# Reshaping a nanobody's interface with a BON domain-containing protein

The target is a BON domain-containing protein from a Chloroflexota bacterium: MNEPIYNLQHQIQAAFMEDRDMKDYGIEVLDSNGIVTLRGTVPTQAIGDRAEAIVREMDGVTSVINELDVV

The starting binder is a nanobody: QVQLVESGGGSVQAGGSLRLSCAASGNLSSLAIAGWFRQGPGKEREGVASIITRSGITYYTDSVKGRFTISQDNAKNTIYLQMNSLKPEDTAMYFCAGLSFSRTGYRIKPEKEYWGRGTQVTVSS

Structure prediction before any mutation:
Amino acid sequence: MNEPIYNLQHQIQAAFMEDRDMKDYGIEVLDSNGIVTLRGTVPTQAIGDRAEAIVREMDGVTSVINELDVV
Amino acid sequence: QVQLVESGGGSVQAGGSLRLSCAASGNLSSLAIAGWFRQGPGKEREGVASIITRSGITYYTDSVKGRFTISQDNAKNTIYLQMNSLKPEDTAMYFCAGLSFSRTGYRIKPEKEYWGRGTQVTVSS
């Protein structure tokens, strides 16, 4: 779980693809020692909230900065 | 459960190419992330490349970017590593690996790591 190419950022991207309601929206995920920032655009607030909820449940995440814009 | 078996290793001169294959005996779709790791003489094991199996998004360690390409063939339950422009420092035992996720309610997280036994790649000057 701790290998660089399985890092938290990549695990979060993979987790998005495991969720039934998430699609590949091109969400940018930036991790700084468990402080995760989400950037990009999503089609609805519900999708943005869903992305944040998934990230908050990941091991190693201490906080989430949601910078997603609804378009 | 998933079993991973690597093939395609061997000896090659610097500048040469090799293609590694990793056959999954189970369903490749049960892995959320699959990838290649390597361990050179006297070194710790390091990640080389990975792919998010459902989306095809790839990641590479800096030392192999532009030279190595990871890909997947879902019909054959196989993951590939195309290695071009090989250098002596690429000499290592190469391992195929996979990471499954569990879902409990809405919680999605890593559950189990799968590892192959490795295939040797030797690059001579």

The site centres on a target helix bearing His10, Gln11, Gln13, Ala14, Ala15, Met17 and Glu18. Loop residues Ile5 and Tyr6 precede it, Asp19 and Arg20 follow it, and helical Arg50 and Glu57 lie alongside. The nanobody engages this surface with all three binding loops (CDRs) and part of its framework.

All structures here are predicted, and every effect on binding is a computed judgement of the modelled interface, not a measurement. Each step makes one substitution in the parent, the best nanobody so far. Numbering runs sequentially along each chain, without an antibody scheme.

## Step 1: Tyr106Asp

Tyr106Asp, in CDR3, improves the modelled interface. The tyrosine rests against the target's Arg50, whereas the aspartate engages it through a backbone hydrogen bond. That bond may outweigh both the ring's packing and a lost contact between binder Ile33 and target Gln11. This variant becomes the parent.

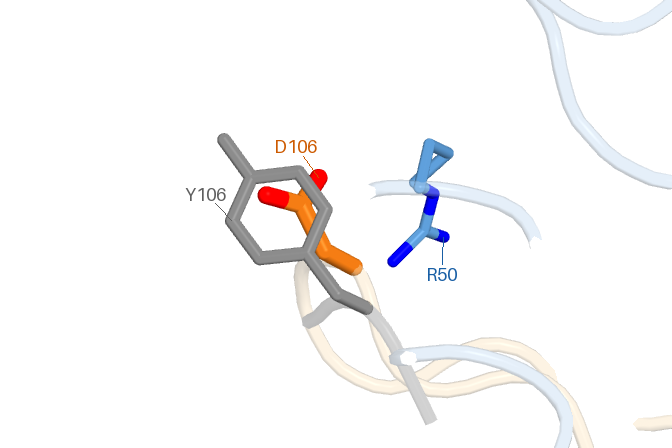
Tyr106Asp beside target Arg50, with the old side chain gray, the new one orange and target residues blue. Only one of the repeated predictions is pictured each time, with dashes for its possible hydrogen bonds; the description keeps to bonds found in a majority of the models.

## Step 2: Tyr59Ser

With Tyr59Ser in CDR2, predicted binding is sharply reduced. Both residues touch the target's His10, but serine offers far less surface than an aromatic ring. Binder Ile33 also loses His10, and a new contact from binder Leu99 to target Gln11 apparently cannot compensate. Tyr59 stays.

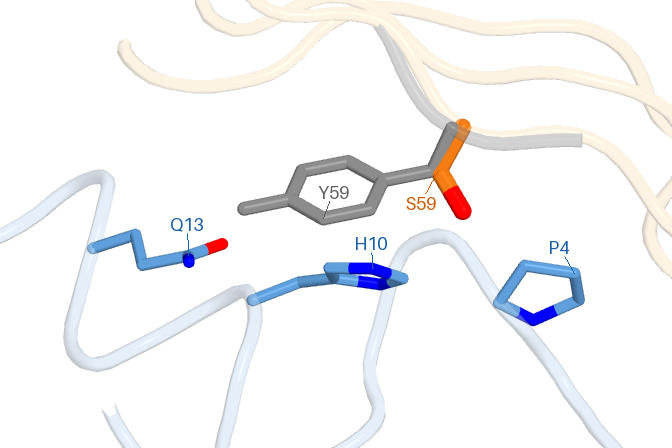
Tyr59Ser with target Pro4, His10 and Gln13.

## Step 3: Tyr59Arg

The modelled interface also deteriorates badly with Tyr59Arg. Arginine keeps the contact with target His10 and adds a hydrogen bond to Gln13, while binder Trp115 loses target Ile5. Since neither a small nor a long polar residue replaces tyrosine, the ring itself probably matters.

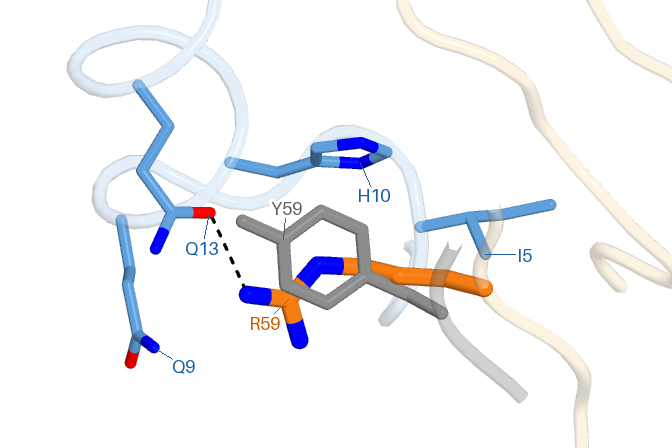
Tyr59Arg with target Ile5, Gln9, His10 and Gln13.

## Step 4: Ala32Leu

Ala32Leu, in CDR1, greatly reduces predicted binding. The alanine sits against the target's Glu18, and leucine may be too bulky there. The variant cannot be placed reliably on the target, so its contacts offer no explanation. Alanine is retained.

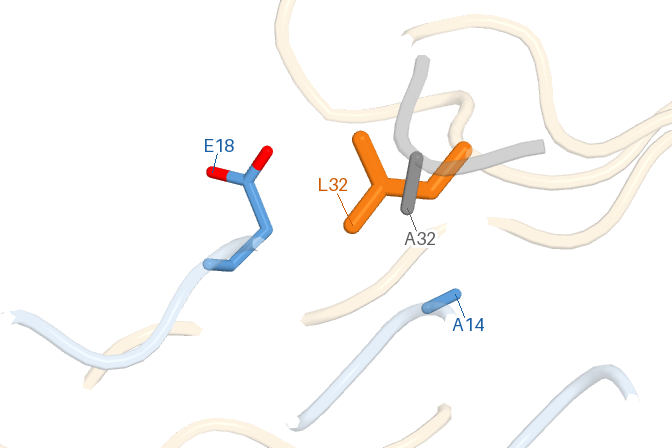
Ala32Leu with target Ala14 and Glu18.

## Step 5: Asp106Gln

Predicted binding is essentially unchanged by Asp106Gln. Neutral glutamine preserves the backbone hydrogen bond to target Arg50, suggesting that the gain in step 1 does not depend on negative charge. The parent keeps aspartate.

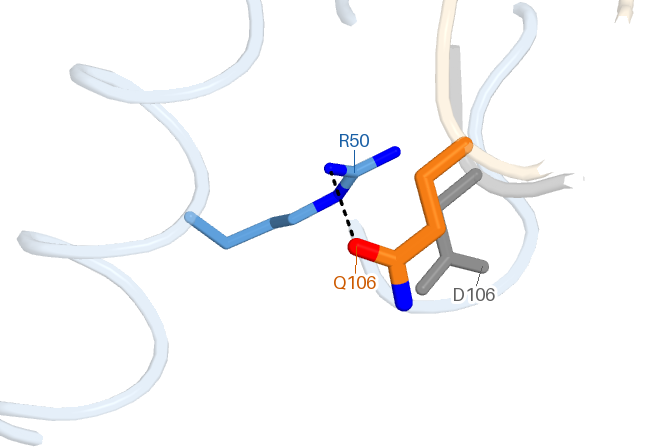
Asp106Gln beside target Arg50.

## Step 6: Ser55Arg

Ser55Arg, in CDR2, makes the modelled interface much worse. Arginine still touches target Met17 and adds a salt bridge to Asp24, but the binder's neighbouring Arg54 stops packing against target Glu18. The new ion pair seems to cost an established contact, and serine stays.

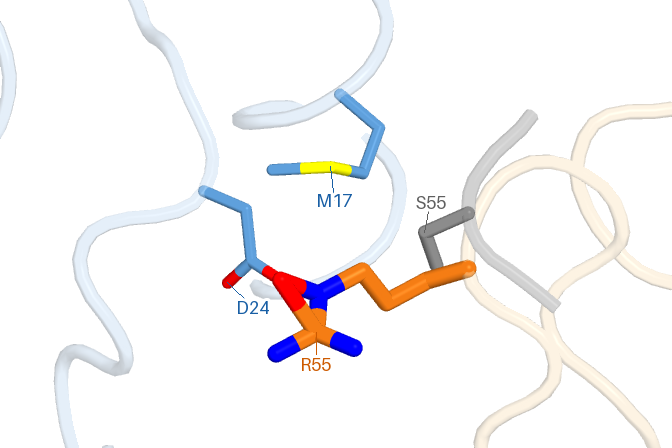
Ser55Arg with target Met17 and Asp24.

## Step 7: Phe101Val

Predicted binding falls steeply with Phe101Val in CDR3. Phenylalanine spans the target's Gln11, Ala14, Ala15 and Glu18, while the shorter valine reaches only Glu18. Binder Asp106 also loses its bond to target Arg50, and binder Arg107 its packing against target Glu57, so position 101 may help seat the loop. Valine is discarded.

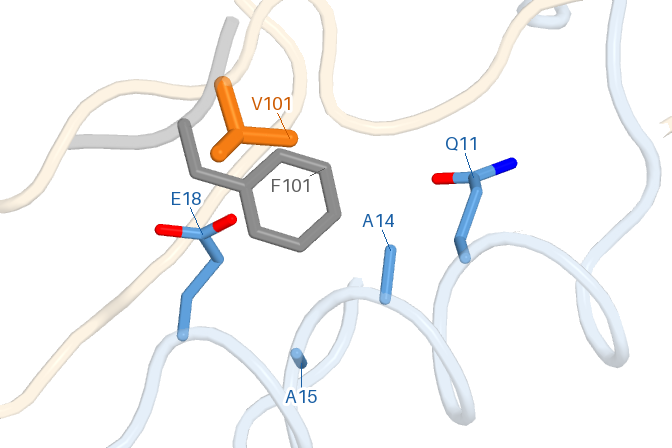
Phe101Val with target Gln11, Ala14, Ala15 and Glu18.

## Step 8: Ser50Thr

The modelled interface improves with Ser50Thr in CDR2. Serine touches target Tyr6, and threonine, larger by a methyl group, reaches His10 too. Binder Ile33 and Tyr59 gain contacts with target Gln11 and Gln9, respectively, suggesting a snugger fit. Thr50 joins Asp106 in the new parent.

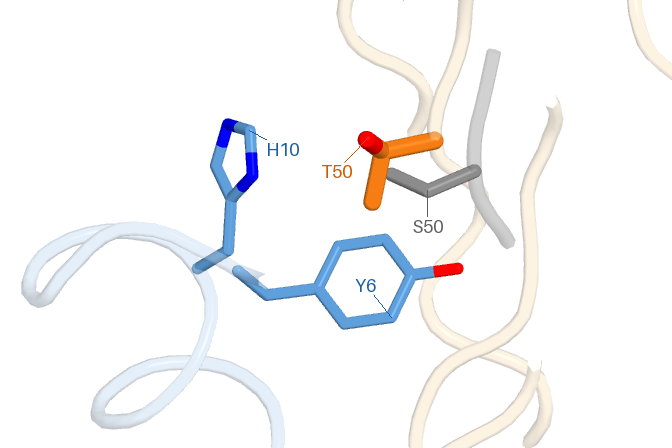
Ser50Thr with target Tyr6 and His10.

## Step 9: Asp106Asn

Asp106Asn leaves predicted binding about level. In this parent, aspartate also forms a salt bridge with target Arg20. Asparagine gives that up but keeps the backbone hydrogen bond to Arg50, which again makes the charge look dispensable. Asp106 remains.

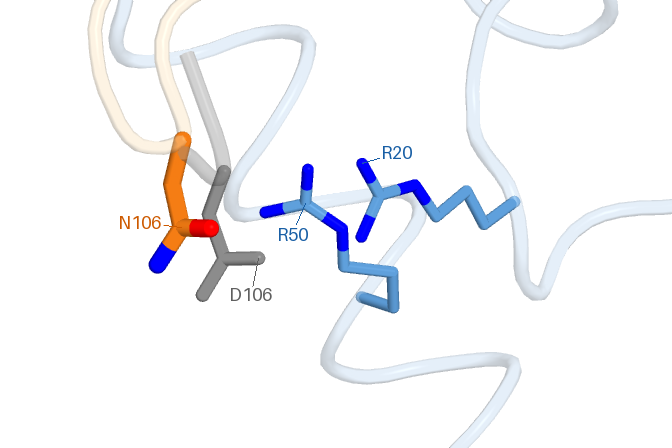
Asp106Asn with target Arg20 and Arg50.

## Step 10: Ala34Arg

With Ala34Arg in CDR1, the modelled interface deteriorates. Alanine only grazes target Tyr6, and arginine finds no lasting partner on the target. A long, charged side chain may be hard to accommodate here, and it is not kept.

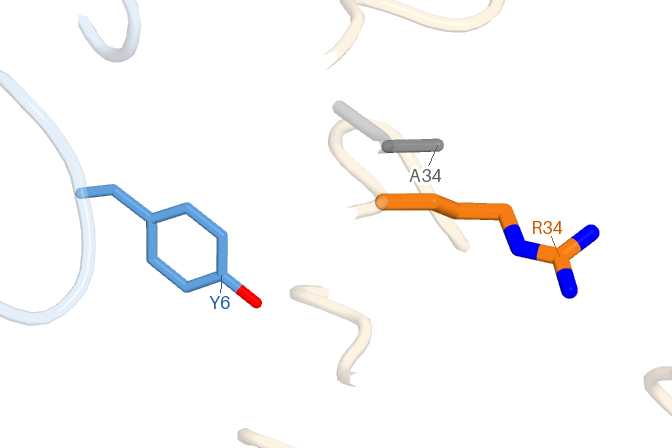
Ala34Arg near target Tyr6.

## Step 11: Gly98Asn

Gly98Asn, in CDR3, causes a large drop in predicted binding. Glycine lightly brushes target Ile5 and Tyr6, whereas the variant has no dependable modelled position on the target. Glycine's small size or backbone freedom may be needed, though no contacts can confirm this. Gly98 stays.

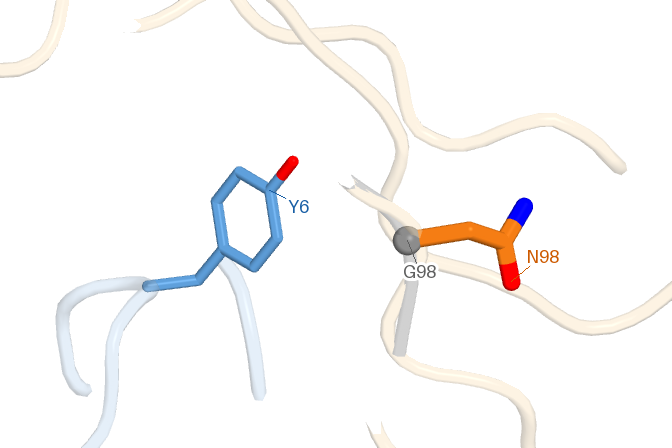
Gly98Asn near target Tyr6, with the variant laid onto the parent's pose.

## Step 12: Ala34Ser

Ala34Ser makes no appreciable difference to the modelled interface. Like alanine, serine just skims target Tyr6. Taken with the arginine result, this suggests that position 34 accepts small residues but gains nothing from a hydroxyl. The parent is unchanged.

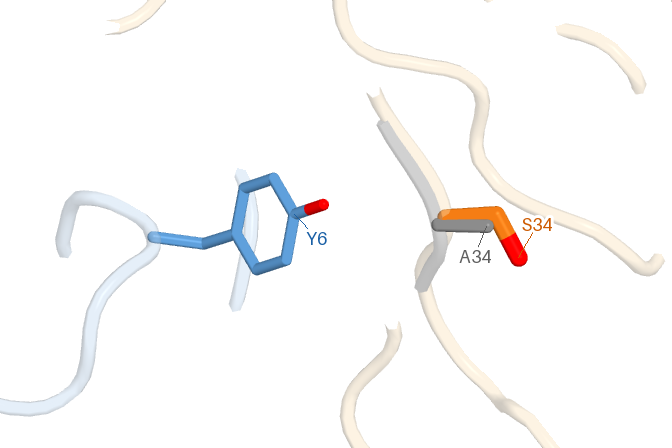
Ala34Ser near target Tyr6.

## Step 13: Ala32Leu

Ala32Leu, now in the parent carrying Thr50, reduces predicted binding, though less severely than before. Leucine adds target Ala14 to alanine's contact with Glu18. However, binder Phe101 loses target Ala15 and Glu18, and binder Asp106 loses its bond to target Arg50. Leucine appears to crowd CDR3, so alanine stays.

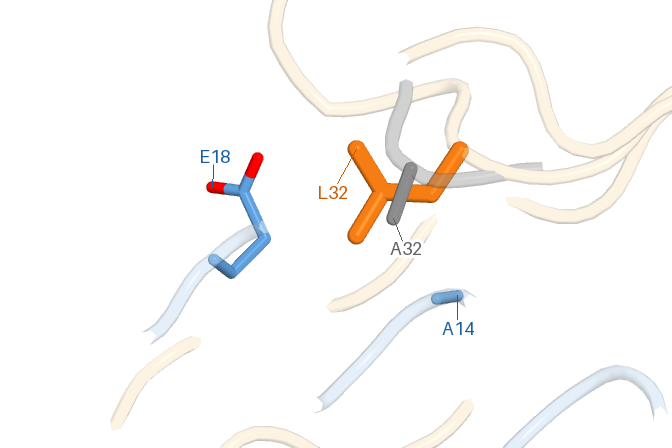
Ala32Leu in the Thr50 parent, with target Ala14 and Glu18.

## Step 14: Arg54Tyr

The modelled interface deteriorates with Arg54Tyr in CDR2. Both side chains lie against target Met17 and Glu18, but only arginine forms a salt bridge with Glu18. Unlike at position 106, charge seems to count here, and Arg54 is retained.

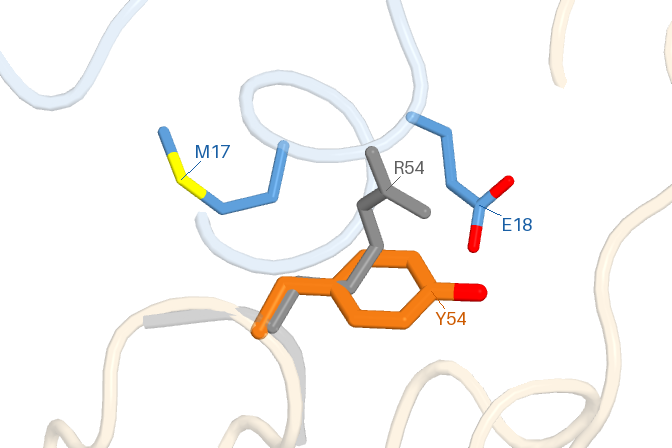
Arg54Tyr with target Met17 and Glu18.

## Step 15: Ser55Tyr

Ser55Tyr strongly reduces predicted binding. Tyrosine keeps serine's contact with target Met17, and binder Ile52 and Ile57 now touch Met17 too. Meanwhile, Ile52 loses target His10 and binder Tyr59 loses target Gln9. As with arginine, bulk at position 55 seems to disturb CDR2, so serine remains.

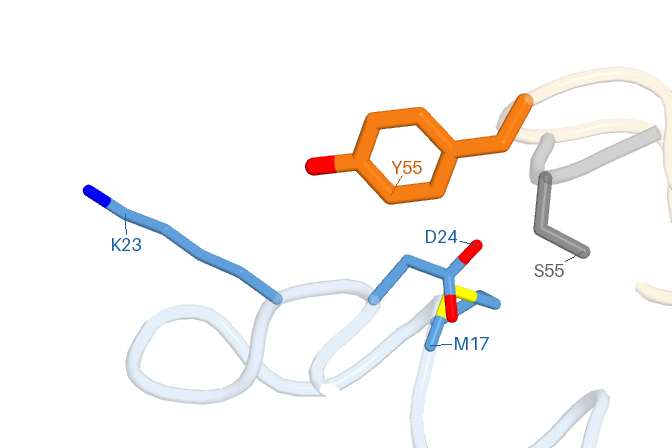
Ser55Tyr with target Met17, Lys23 and Asp24.

## Step 16: Ile52Ala

Predicted binding is reduced by Ile52Ala in CDR2. Isoleucine covers target His10, Gln13 and Ala14. Alanine gives up Gln13, although it and binder Ile57 gain backbone hydrogen bonds to His10. Binder Gly35, Thr50 and Ser55 lose contacts with target Tyr6, His10 and Met17, respectively. The loop probably settles into a poorer fit, and Ile52 stays.

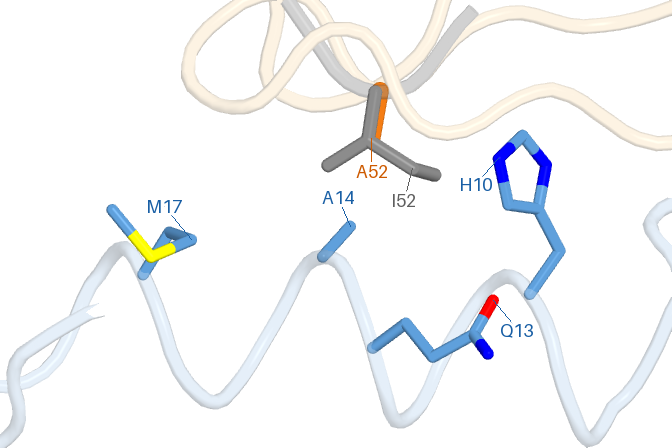
Ile52Ala with target His10, Gln13, Ala14 and Met17.

## Step 17: Phe101Met

Phe101Met improves the modelled interface. Methionine gives up phenylalanine's contact with target Gln11 but still covers Ala14, Ala15 and Glu18, and binder Ile57 gains target Gln13. These contacts do not fully explain the gain. A flexible hydrophobic chain may follow the helix better than a rigid ring, while offering reach that valine lacks. Met101 enters the parent.

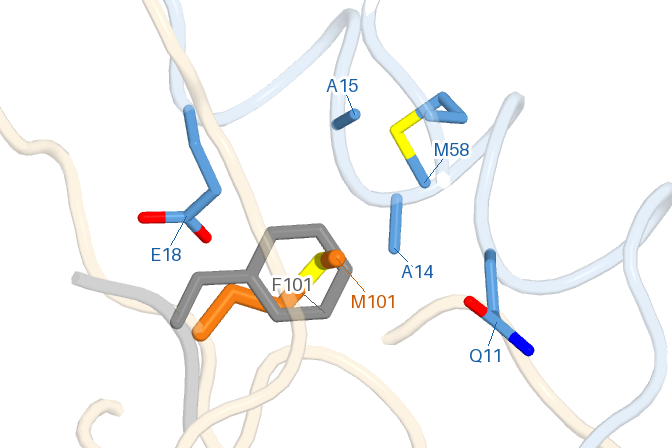
Phe101Met with target Gln11, Ala14, Ala15, Glu18 and Met58.

## Step 18: Glu111Asp

Glu111Asp, in CDR3, leaves predicted binding much as it was. Neither acidic residue contacts the target consistently. Binder Glu113 loses a hydrogen bond to the backbone of target Ile5, at no evident cost. Glu111 is kept.

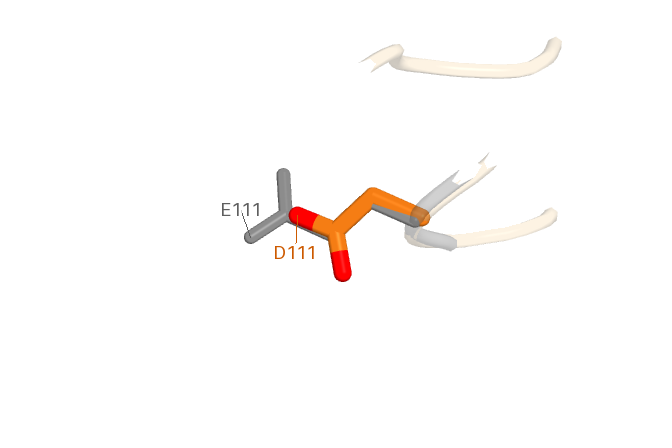
Glu111Asp, with no target residue close enough to be drawn.

## The resulting design

The best design carries Ser50Thr, Phe101Met and Tyr106Asp. Its interface is confidently modelled, and its predicted binding is far better than the starting nanobody's.

Its sequence is: QVQLVESGGGSVQAGGSLRLSCAASGNLSSLAIAGWFRQGPGKEREGVATIITRSGITYYTDSVKGRFTISQDNAKNTIYLQMNSLKPEDTAMYFCAGLSMSRTGDRIKPEKEYWGRGTQVTVSS

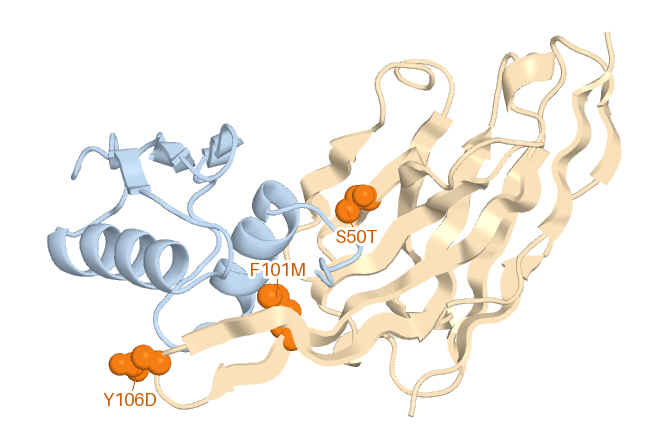
The final complex, with the target pale blue, the binder pale orange and side chains that differ from the start as orange spheres.

## What this target wants from a binder

The predictions favor close packing along the target helix from His10 to Glu18. Around His10, that means the binder's aromatic Tyr59, branched Ile52 and compact Thr50. Over Ala14 and Ala15, position 101 does best with a long, flexible hydrophobic side chain. Binder Ile33, Phe37 and Leu99 surround target Tyr6 and Ile108 meets the helix's far end, though these positions remain untested.

Among polar contacts, the predictions favor a positive residue at binder position 54 to pair with target Glu18. At 106, aspartate, asparagine and glutamine perform alike, all supporting a backbone hydrogen bond to target Arg50.

They disfavor bulk at binder positions 32, 34 and 55, replacing Gly98 with asparagine, and shrinking 52, 59 or 101 to a short side chain. An added salt bridge or hydrogen bond tends not to pay in these models when established packing is lost with it.